# Reading a Binding Site Edit by Edit: A Minibinder on a Histidine Phosphatase Family Protein

The most distinctive residue of this site is a tryptophan, set on a helix among arginines and a histidine. It belongs to a histidine phosphatase family protein from Myxococcia; the sequence shown may be one domain of it.

Target sequence: MEESAPPAPNCELYLVRHAQSEWNASGRWQGQADPPLSPDGRVQASALVARLEAELAGISVTGLVCSDLGRARETAAELGRKFGLIPVSDPELRELDIGEWSGLRRAEIAAQDPELLARFEANDPNARPPGGETRRELRHRARWAIRRIANGDPWGRVLIVSHLGLIRALLPGAEPKNAEFVRVSAADAVTRRLRLESGEEGTGEGPL

The binder is a small helical protein that meets the target with two of its helices.

Starting binder sequence: SLTTRERWRILDEAWQREMAAARAELRASGQDGDPEAILDAEDRVDRRLTRRLFRAQGEPDPGFLRVLAE

Here is the predicted structure of the unmutated complex.
């Protein structure tokens, strides 16, 4: 048997997009800015518990990891209370850093640089918001984080509360709404072979 | 020390360099238009770079990043 990289043989992941934030509700792009959950977001986080419990069907969760941004931590706190786990924060699970675009509406970004915005929304892996990250850089850190989590719990079932951009970087075509989740093995999350039934081509359009 | 953004930029530069070599090999074998061959090459490059990251036991360090830059 040849080993070329540490495998993640049976670690199953539940990739959860955080519940609605105030800036999701108002259409402002977030990146690594830290707006709190909206009132509707807190309701969503509570409702997510029941949907995950039904999906798990009595199977034990072995870990709970989240982005260290407040909206992800608040969402993870609801899951931690239900499943008896203390969320472990991981900054490598943060949303794409969109730099100077943080806090802006799409129209304001388009007014600054419509060509860069068009490239970004077309998922150009080299498009960089001013002072931010490219989507390819996000994919590298996301995959590294997943491999580290899976290496620490190779037969685990791990709830991971993160962000739309990070989930799409791992799973092109995934489009979870706020407080929705996607089940995937860690092995599949670190390749581009798996495509989910979601409809869109994986554009970066919409508030991050 | 390196910031988080600098670390991932260095990794991305190494990835792009290795992918450029892999794409040249695909062109030489007539496979540069085959989406599966491209995805296979990306997976191989990613696994190679990630294997070195796990040998460093977590956070990339200057020695690991120097190896990636070579």
């Amino acid at each position: 048997m040849e080993e070329s990289a540490p495998p993640a043989p049976n670690c199953e992941l539940y990739l959860v997009r955080h519940a609605q934030s105030e800036w999701n509700a108002s259409g402002r792009w977030q990146g690594q800015a830290d707006p709190p959950l909206s009132p509707d977001g807190r309701v969503q986080a509570s409702a997510l518990v029941a949907r995950l419990e039904a999906e798990l069907a009595g199977i034990s969760v072995t870990g709970l990891v989240c982005s260290d941004l407040g909206r992800a931590r608040e969402t993870a706190a609801e899951l931690g209370r239900k499943f008896g786990l203390i969320p472990v924060s991981d900054p490598e699970l943060r949303e794409l850093d969109i730099g100077e675009w943080s806090g802006l509406r799409r129209a304001e970004i388009a007014a600054q640089d419509p060509e860069l915005l068009a490239r970004f929304e077309a998922n150009d892996p080299n498009a960089r918001p001013p002072g931010g990250e490219t989507r390819r850089e996000l994919r590298h850190r996301a995959r590294w984080a997943i491999r580290r989590i899976a290496n620490g719990d190779p037969w685990g079932r791990v709830l991971i509360v993160s962000h739309l951009g990070l989930i799409r970087a791992l799973l092109p075509g995934a489009e979870p709404k706020n407080a929705e989740f996607v089940r995937v093995s860690a092995a599949d999350a670190v390749t581009r072979r798996l495509r989910l039934e979601s409809g869109e081509e994986g554009t970066g359009e919409g508030p991050l | 020390s390196l910031t988080t953004r600098e670390r991932w930029r260095i990794l991305d530069e190494a990835w792009q360099r290795e992918m450029a070599a892999a794409r040249a090999e695909l062109r030489a074998s007539g496979q540069d238009g085959d989406p599966e061959a491209i995805l296979d090459a990306e997976d191989r490059v990613d696994r190679r770079l990630t294997r070195r990251l796990f040998r460093a036991q977590g956070e990339p360090d200057p020695g690991f990043l120097r190896v990636l830059a070579e």

The tryptophan is target Trp144. Near it on target helices lie Arg136, Glu137, Arg139, His140, Arg141, Arg143 and Arg147, along with Pro91 and Glu92. Loops add Asp97, Arg128, the stretch from Gly131 to Glu133, and Arg193. The surface is therefore rich in positive charge, with a few acidic spots and one large aromatic face.

The structures and binding effects described here are calculated; none has been measured. Each step edits the incumbent, the best design so far, and the edited version takes over only if it is predicted to bind better.

## Step 1: aspartate 40 to arginine, glutamate 42 to aspartate

Both residues sit on the binder's second helix. What happens when one acid becomes a base and the other becomes a shorter acid?

Prediction: computed binding goes down by a large margin, and the starting design stays the incumbent. Before the edits, binder Asp40 forms a salt bridge with target Arg193, and binder Glu42 forms one with target Arg192. The model finds no placement it trusts for the edited binder, so the new contacts are unknown. A likely factor is charge: an arginine at 40 would face target arginines. The pair cannot be separated here.

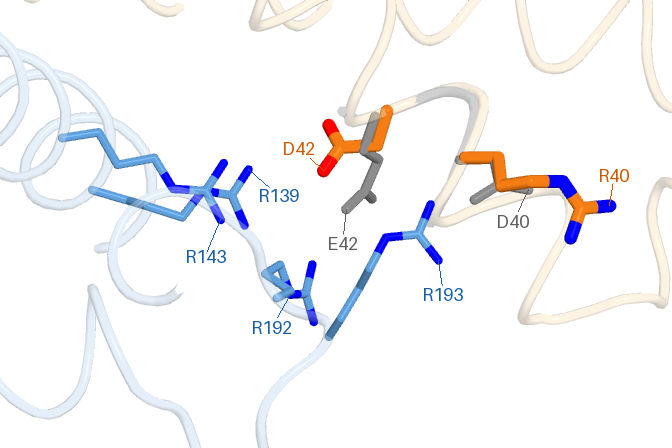
Aspartate 40 to arginine and glutamate 42 to aspartate, laid onto the earlier pose near target Arg139, Arg143, Arg192 and Arg193, with old side chains gray, new ones orange and target residues blue. Dashes in these pictures mark polar contacts in a single prediction; only those that persist from model to model count as bonds in the text.

## Step 2: threonine 4 to valine, arginine 9 to glutamate, glutamate 59 to arginine

Positions 4 and 9 are on the binder's first helix, and 59 is in a loop. Does this mixed set of edits help?

Prediction: the edited binder strongly underperforms the incumbent in silico and is dropped. Only binder Arg9 had a steady contact to lose: a salt bridge with target Glu137, though it also sits close to the like-charged target Arg128. No reliable placement emerges for the variant. Glutamate at 9 would put negative charge near Glu137, which may contribute, but the three edits came together.

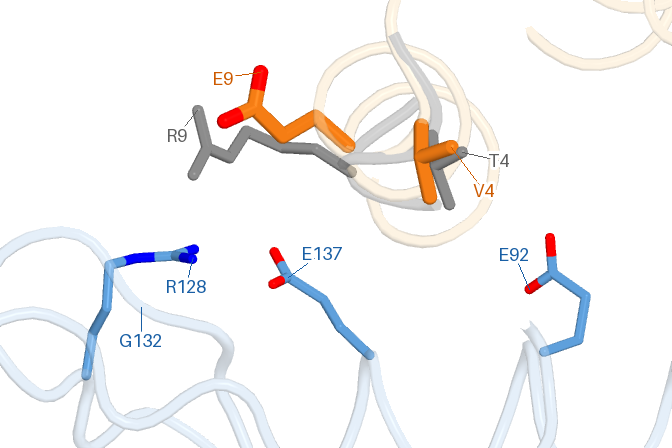
Arginine 9 to glutamate and threonine 4 to valine, laid onto the earlier pose near target Glu92, Arg128, Gly132 and Glu137.

## Step 3: threonine 4 to arginine, leucine 11 to isoleucine

Both positions are on the first helix. Could a long, charged side chain at 4 and a reshaped hydrophobic one at 11 change the outcome?

Prediction: predicted binding is improved, and this version becomes the incumbent. Binder Thr4 had no steady contact; Arg4 now lies against target Pro91 and Glu92 and forms a salt bridge with Glu92. At 11, leucine rested on target His140, while isoleucine only grazes it. Binder Phe54 also loses its contact with target Asn151. The new charge pairing at 4 is the plausible source of the gain, though no variant isolates it.

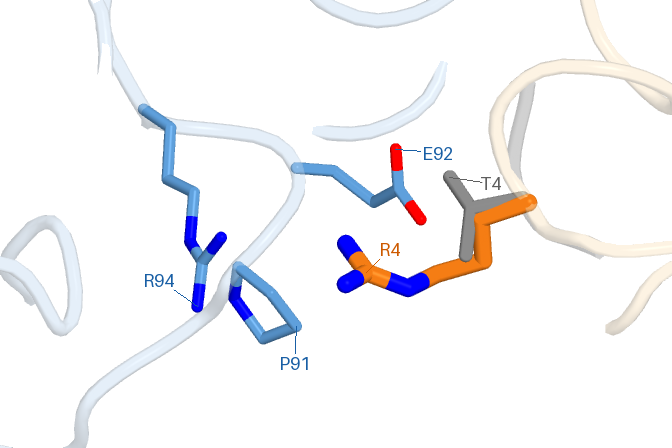
Threonine 4 to arginine, near target Pro91, Glu92 and Arg94.

## Step 4: leucine 39 to alanine, glutamine 57 to methionine

These two edits fall on the second helix. One trims a hydrophobic side chain, and the other swaps a polar one for a hydrophobic one. Which way does the balance tip?

Prediction: the edited binder outperforms the incumbent in silico and replaces it. Binder Leu39 made only slight contact with target Arg192 and Arg193, and Ala39 makes no steady contact. Binder Gln57 had none either, but Met57 rests against target Trp144. A hydrophobic side chain suits that aromatic surface, which may explain the gain; the share owed to each edit remains open.

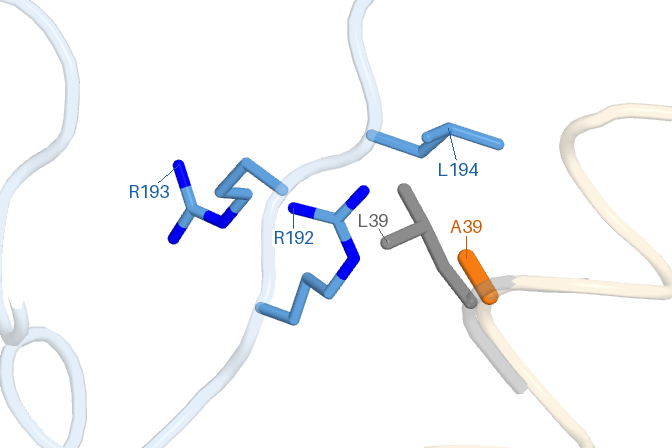
Leucine 39 to alanine, near target Arg192, Arg193 and Leu194.

## Step 5: arginine 4 to glutamine, isoleucine 38 to methionine, glutamate 42 to aspartate

Can a neutral polar side chain stand in for the arginine at 4, with two further edits on the second helix?

Prediction: computed binding drops sharply, so the incumbent stays. Binder Arg4 had a salt bridge with target Glu92 and contact with Pro91, despite the nearby like charge of Arg94. Gln4 hydrogen-bonds to Glu92 and to the backbone of Pro91, and touches Arg141. Position 38 makes no steady contact either way, while Asp42 gains a salt bridge with target Arg192. The binder also shifts, bringing binder Arg7 to Glu92 and binder Asp46 to Arg147. Losing the charge at 4 may matter, but these contacts do not account for so large a fall.

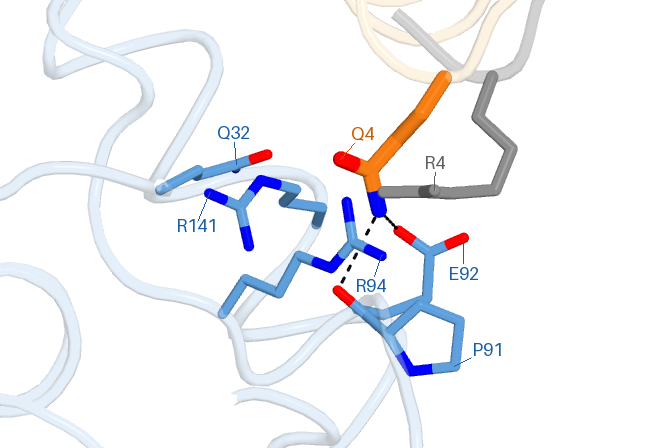
Arginine 4 to glutamine, near target Gln32, Pro91, Glu92, Arg94 and Arg141.

## Step 6: proline 35 to glutamate, threonine 50 to tyrosine

Both positions are on the second helix. Would an added acid and a larger aromatic group serve this surface?

Prediction: predicted binding is reduced, and the incumbent is kept. Binder Pro35 rested on target Leu196; Glu35 instead forms a salt bridge with Arg192. Binder Thr50 hydrogen-bonded to target Arg147 and lay against it. Tyr50 touches His140, Trp144 and Arg147, and hydrogen-bonds to the backbone of His140. The binder shifts slightly as well. New contacts appear, yet the result is worse, and the contacts do not explain why.

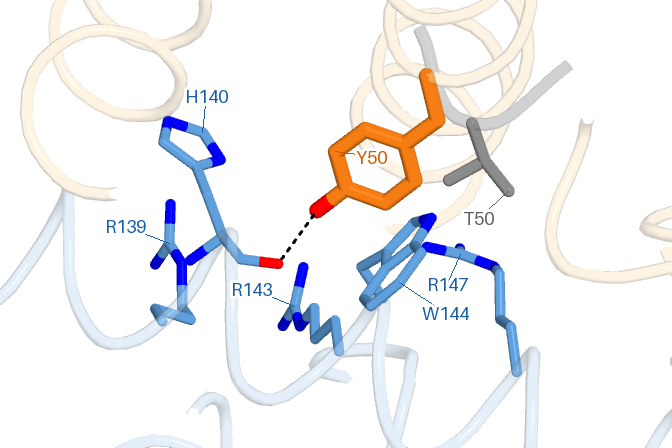
Threonine 50 to tyrosine, near target Arg139, His140, Arg143, Trp144 and Arg147.

## Step 7: arginine 4 to asparagine, glutamate 42 to lysine, phenylalanine 54 to valine

One edit is on the first helix and two are on the second. Does the binder tolerate all three?

Prediction: the variant falls far behind the incumbent in silico and is set aside. It adopts a different placement altogether. Asn4 now lies by target Pro9, Asn10 and Trp155 rather than pairing with Glu92. Lys42 touches His140. Val54 meets Thr191 and Arg195, where binder Phe54 had rested on Trp144 and Arg147. Losing the charge at 4 and the aromatic ring at 54 may weaken the original placement, but the edits cannot be told apart.

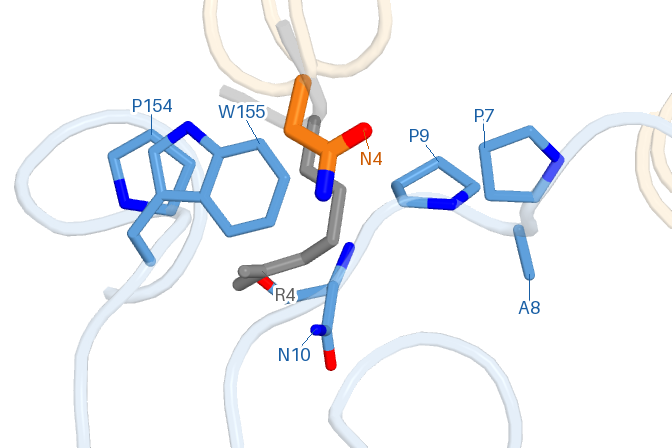
Arginine 4 to asparagine, with the old binder laid onto the new pose near target Pro7, Ala8, Pro9, Asn10, Pro154 and Trp155.

## Step 8: aspartate 12 to serine, methionine 57 to leucine

Position 12 is on the first helix and 57 on the second. Can a small neutral side chain do the work of an acid?

Prediction: predicted binding is greatly reduced, and the incumbent remains. Binder Asp12 has a salt bridge with target Arg136, a hydrogen bond to His140 and contact with Glu137, whose like charge is nearby. Binder Met57 rests on Trp144. The model gives no dependable placement for the variant. Serine cannot supply the charge that pairs with Arg136, a plausible cause, although leucine at 57 is not cleared.

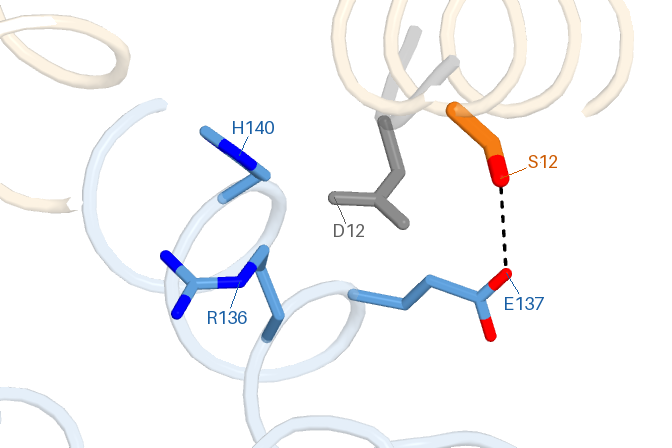
Aspartate 12 to serine, near target Arg136, Glu137 and His140.

## Step 9: glutamate 42 to arginine, methionine 57 to alanine

Both edits are on the second helix: a charge reversal and a shortened hydrophobic side chain. What do they do together?

Prediction: computed binding goes down heavily, leaving the incumbent in place. Binder Glu42 has no steady contact in the incumbent, whereas Met57 lies against target Trp144. Where the edited side chains would settle is uncertain. Alanine offers less hydrophobic surface to Trp144, which may be part of the loss; the effect of Arg42 cannot be separated.

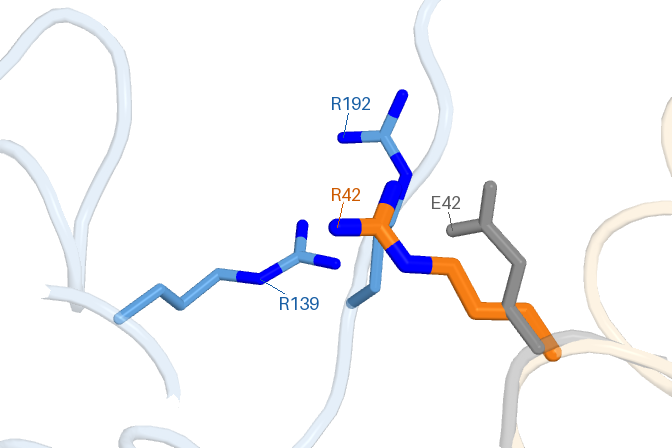
Glutamate 42 to arginine, laid onto the earlier pose near target Arg139 and Arg192.

## Step 10: isoleucine 38 to leucine, leucine 53 to glycine

Here one hydrophobic residue is reshaped and another loses its side chain, both on the second helix. How much does that matter?

Prediction: the edited binder underperforms by a wide margin in silico and is not carried forward. Position 38 has no steady target contact before or after. Binder Leu53 rested on target Trp144, and Gly53 only brushes it. The binder shifts, with Asp43 reaching Arg192 and Asp46 pairing with Arg147. The lost hydrophobic contact with Trp144 is the likeliest reason visible, though glycine can also loosen a helix.

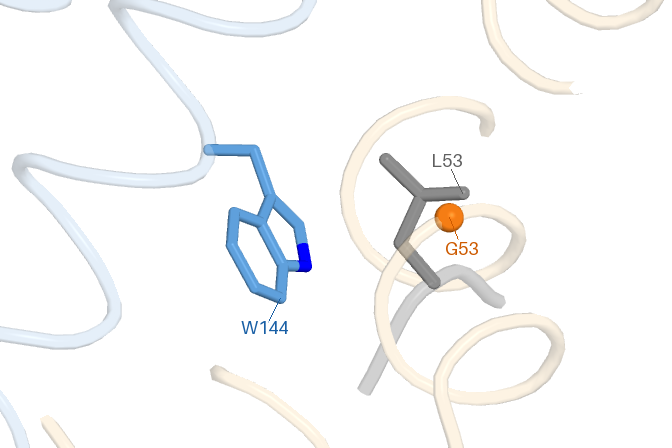
Leucine 53 to glycine, near target Trp144.

## Step 11: arginine 4 to asparagine, arginine 5 to isoleucine

Two neighboring arginines on the first helix both become neutral. Does the interface hold?

Prediction: predicted binding is much reduced, and the incumbent survives. Binder Arg4 pairs with target Glu92. Binder Arg5 forms a salt bridge with Asp97, hydrogen-bonds to the backbone of Gly131 and rests on Glu133. No trustworthy placement is found after the edits. Neither new residue can form those salt bridges, which fits the loss without showing which arginine matters more.

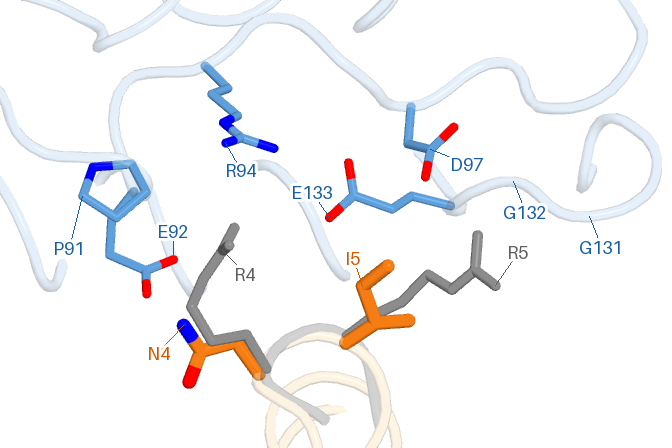
Arginine 4 to asparagine and arginine 5 to isoleucine, laid onto the earlier pose near target Pro91, Glu92, Arg94, Asp97, Gly131, Gly132 and Glu133.

## Step 12: leucine 53 to proline, phenylalanine 54 to methionine

Adjacent hydrophobic residues on the second helix are replaced. Can the new pair cover the same surface?

Prediction: computed binding falls steeply, and the incumbent stands. Binder Leu53 and Phe54 both rested on target Trp144, with Phe54 also touching Arg147. Pro53 has no steady contact and Met54 barely reaches Trp144. The binder shifts, and binder Met57 loses Trp144 too. Weaker coverage of this aromatic residue is a reasonable explanation; proline's tendency to disrupt helices may add to it.

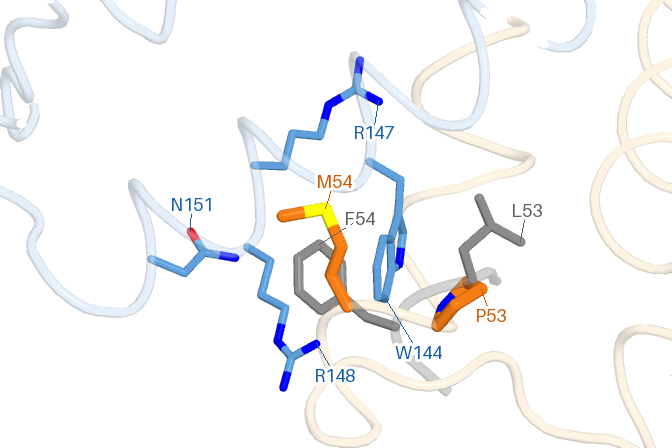
Phenylalanine 54 to methionine and leucine 53 to proline, near target Trp144, Arg147, Arg148 and Asn151.

## Step 13: aspartate 12 to glutamate, aspartate 46 to tyrosine

Position 12 keeps its charge on a longer side chain, while 46, on the second helix, loses its charge. Is that an acceptable trade?

Prediction: the variant is far weaker than the incumbent in silico and is rejected. Binder Asp12 pairs with target Arg136 and hydrogen-bonds to His140; binder Asp46 forms a salt bridge with Arg143. The edited binder has no placement the model trusts. Tyrosine cannot replace the salt bridge at 46, a possible cause, but the longer acid at 12 may also fit poorly.

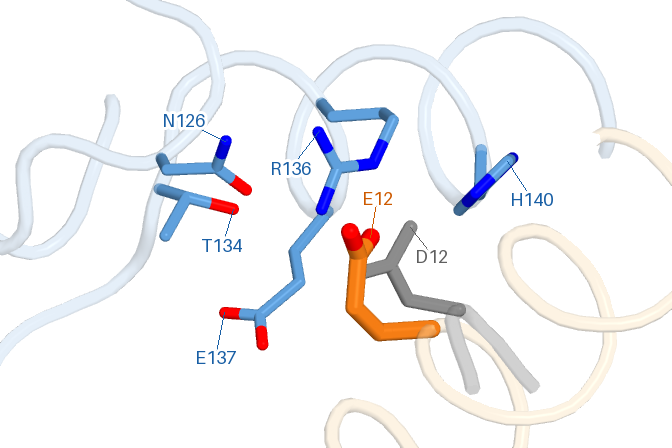
Aspartate 12 to glutamate, laid onto the earlier pose near target Asn126, Thr134, Arg136, Glu137 and His140.

## Step 14: aspartate 12 to methionine, phenylalanine 54 to leucine

An acid becomes hydrophobic on the first helix, and an aromatic residue becomes aliphatic on the second. What follows?

Prediction: predicted binding is sharply reduced, with no change of incumbent. At stake are binder Asp12's salt bridge with target Arg136 and binder Phe54's contacts with Trp144 and Arg147. The variant's placement is unresolved. Methionine has no charge to offer Arg136, which probably hurts, while the cost of leucine at 54 stays hidden.

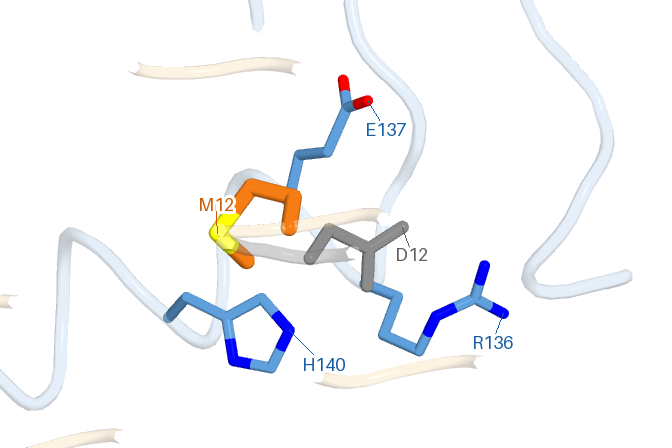
Aspartate 12 to methionine, laid onto the earlier pose near target Arg136, Glu137 and His140.

## Step 15: arginine 9 to lysine, glutamate 42 to lysine, threonine 50 to glutamate

The first edit preserves charge, the second reverses it, and the third introduces an acid. Where does the sum land?

Prediction: computed binding goes down by a large amount, and the incumbent is retained. Binder Arg9 forms a salt bridge with target Glu137, Glu42 has no steady contact, and Thr50 hydrogen-bonds to Arg147. With no reliable placement for the variant, the contacts cannot say which edit is responsible. Lysine at 42 does add positive charge to an arginine-rich area, which may be unfavorable.

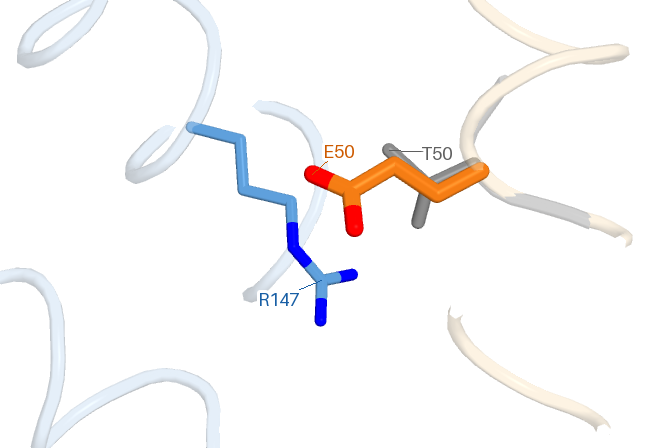
Threonine 50 to glutamate, laid onto the earlier pose near target Arg147.

## Step 16: leucine 2 to phenylalanine, tryptophan 8 to phenylalanine

Position 2 is in a loop and 8 is on the first helix. Is one aromatic residue as good as another at 8?

Prediction: the edited binder does far worse than the incumbent in silico and goes no further. Binder Leu2 has no steady contact. Binder Trp8 hydrogen-bonds to target Glu92 and rests on Glu92, His140, Arg141 and Trp144. The model cannot place the variant with confidence. Phenylalanine is smaller and its side chain cannot form that hydrogen bond, a likely reason, with the edit at 2 still a possible contributor.

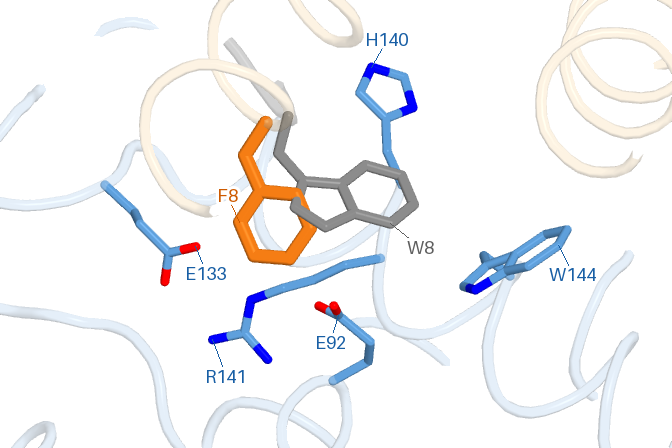
Tryptophan 8 to phenylalanine, laid onto the earlier pose near target Glu92, Glu133, His140, Arg141 and Trp144.

## Step 17: proline 35 to alanine, isoleucine 38 to valine, threonine 50 to glutamate

All three positions are on the second helix. Do two smaller side chains and an acid work together?

Prediction: predicted binding is improved, and this version becomes the incumbent. Binder Pro35 gives up its contact with target Leu196, and position 38 still makes no steady contact. Binder Thr50 had a hydrogen bond to Arg147; Glu50 forms salt bridges with both Arg143 and Arg147. Elsewhere, binder Ile11 now rests on His140, Asp43 touches Arg193, and Asp46 pairs with Arg139. The acid between two arginines is the plausible driver, but the other edits may contribute.

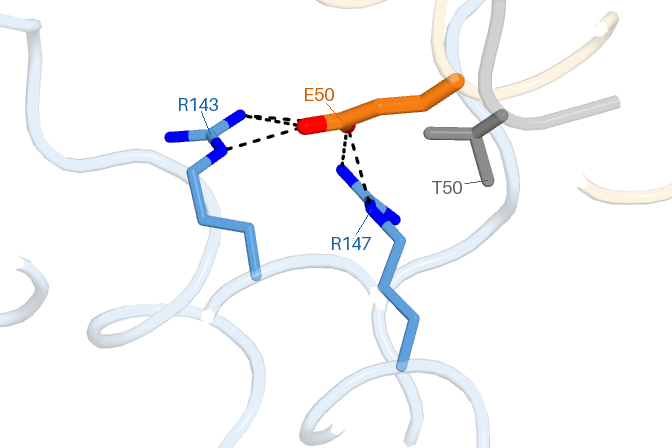
Threonine 50 to glutamate, near target Arg143 and Arg147.

## The overall best

The last incumbent is the best design overall, and its computed binding is far better than the starting design's. It combines the edits of steps 3, 4 and 17.

Final binder sequence: SLTRRERWRIIDEAWQREMAAARAELRASGQDGDAEAVADAEDRVDRRLERRLFRAMGEPDPGFLRVLAE

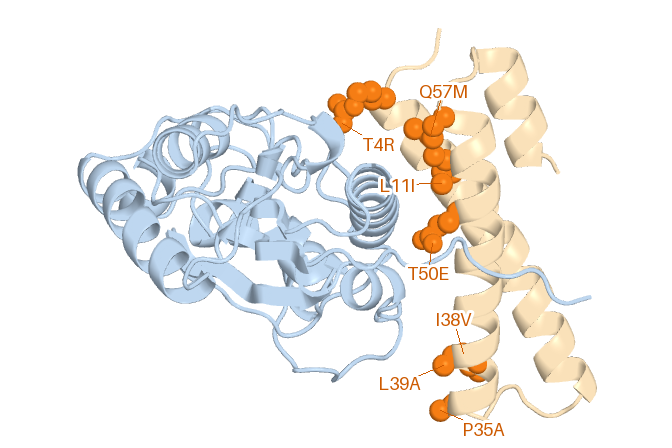
The whole final complex, with the target pale blue, the binder pale orange and the side chains that differ from the start shown as orange spheres.

## What this target wants from a binder

The predictions favor a first helix that matches the target's scattered acids and its arginine. Arginine suits position 4, beside target Glu92, and position 5, beside Asp97. Tryptophan suits 8, where it covers Trp144 and hydrogen-bonds to Glu92. Aspartate suits 12, facing Arg136 and His140: serine, glutamate and methionine all appear in much weaker designs, each with a second edit.

On the second helix, the predictions favor acids facing arginines: aspartate at 40, 43 and 46, and glutamate at 50. The case for Glu50 is tentative, since it appears in one improved design and one much weaker one. Leucine at 53, phenylalanine at 54 and methionine at 57 together cover Trp144, and every replacement tried there accompanies a large predicted loss. Small side chains are acceptable at 35 and 39, and valine at 38.

The designs to be wary of neutralize the arginines at 4 and 5, remove the acid at 12, add positive charge at 40 or 42, or strip hydrophobic cover from Trp144. Position 42 remains unsettled, because even aspartate there appears only in weaker combinations. Most edits came in groups, so these are leanings rather than rules. New contacts alone are no guarantee either: tyrosine at 50 gained several in a design predicted to bind less well.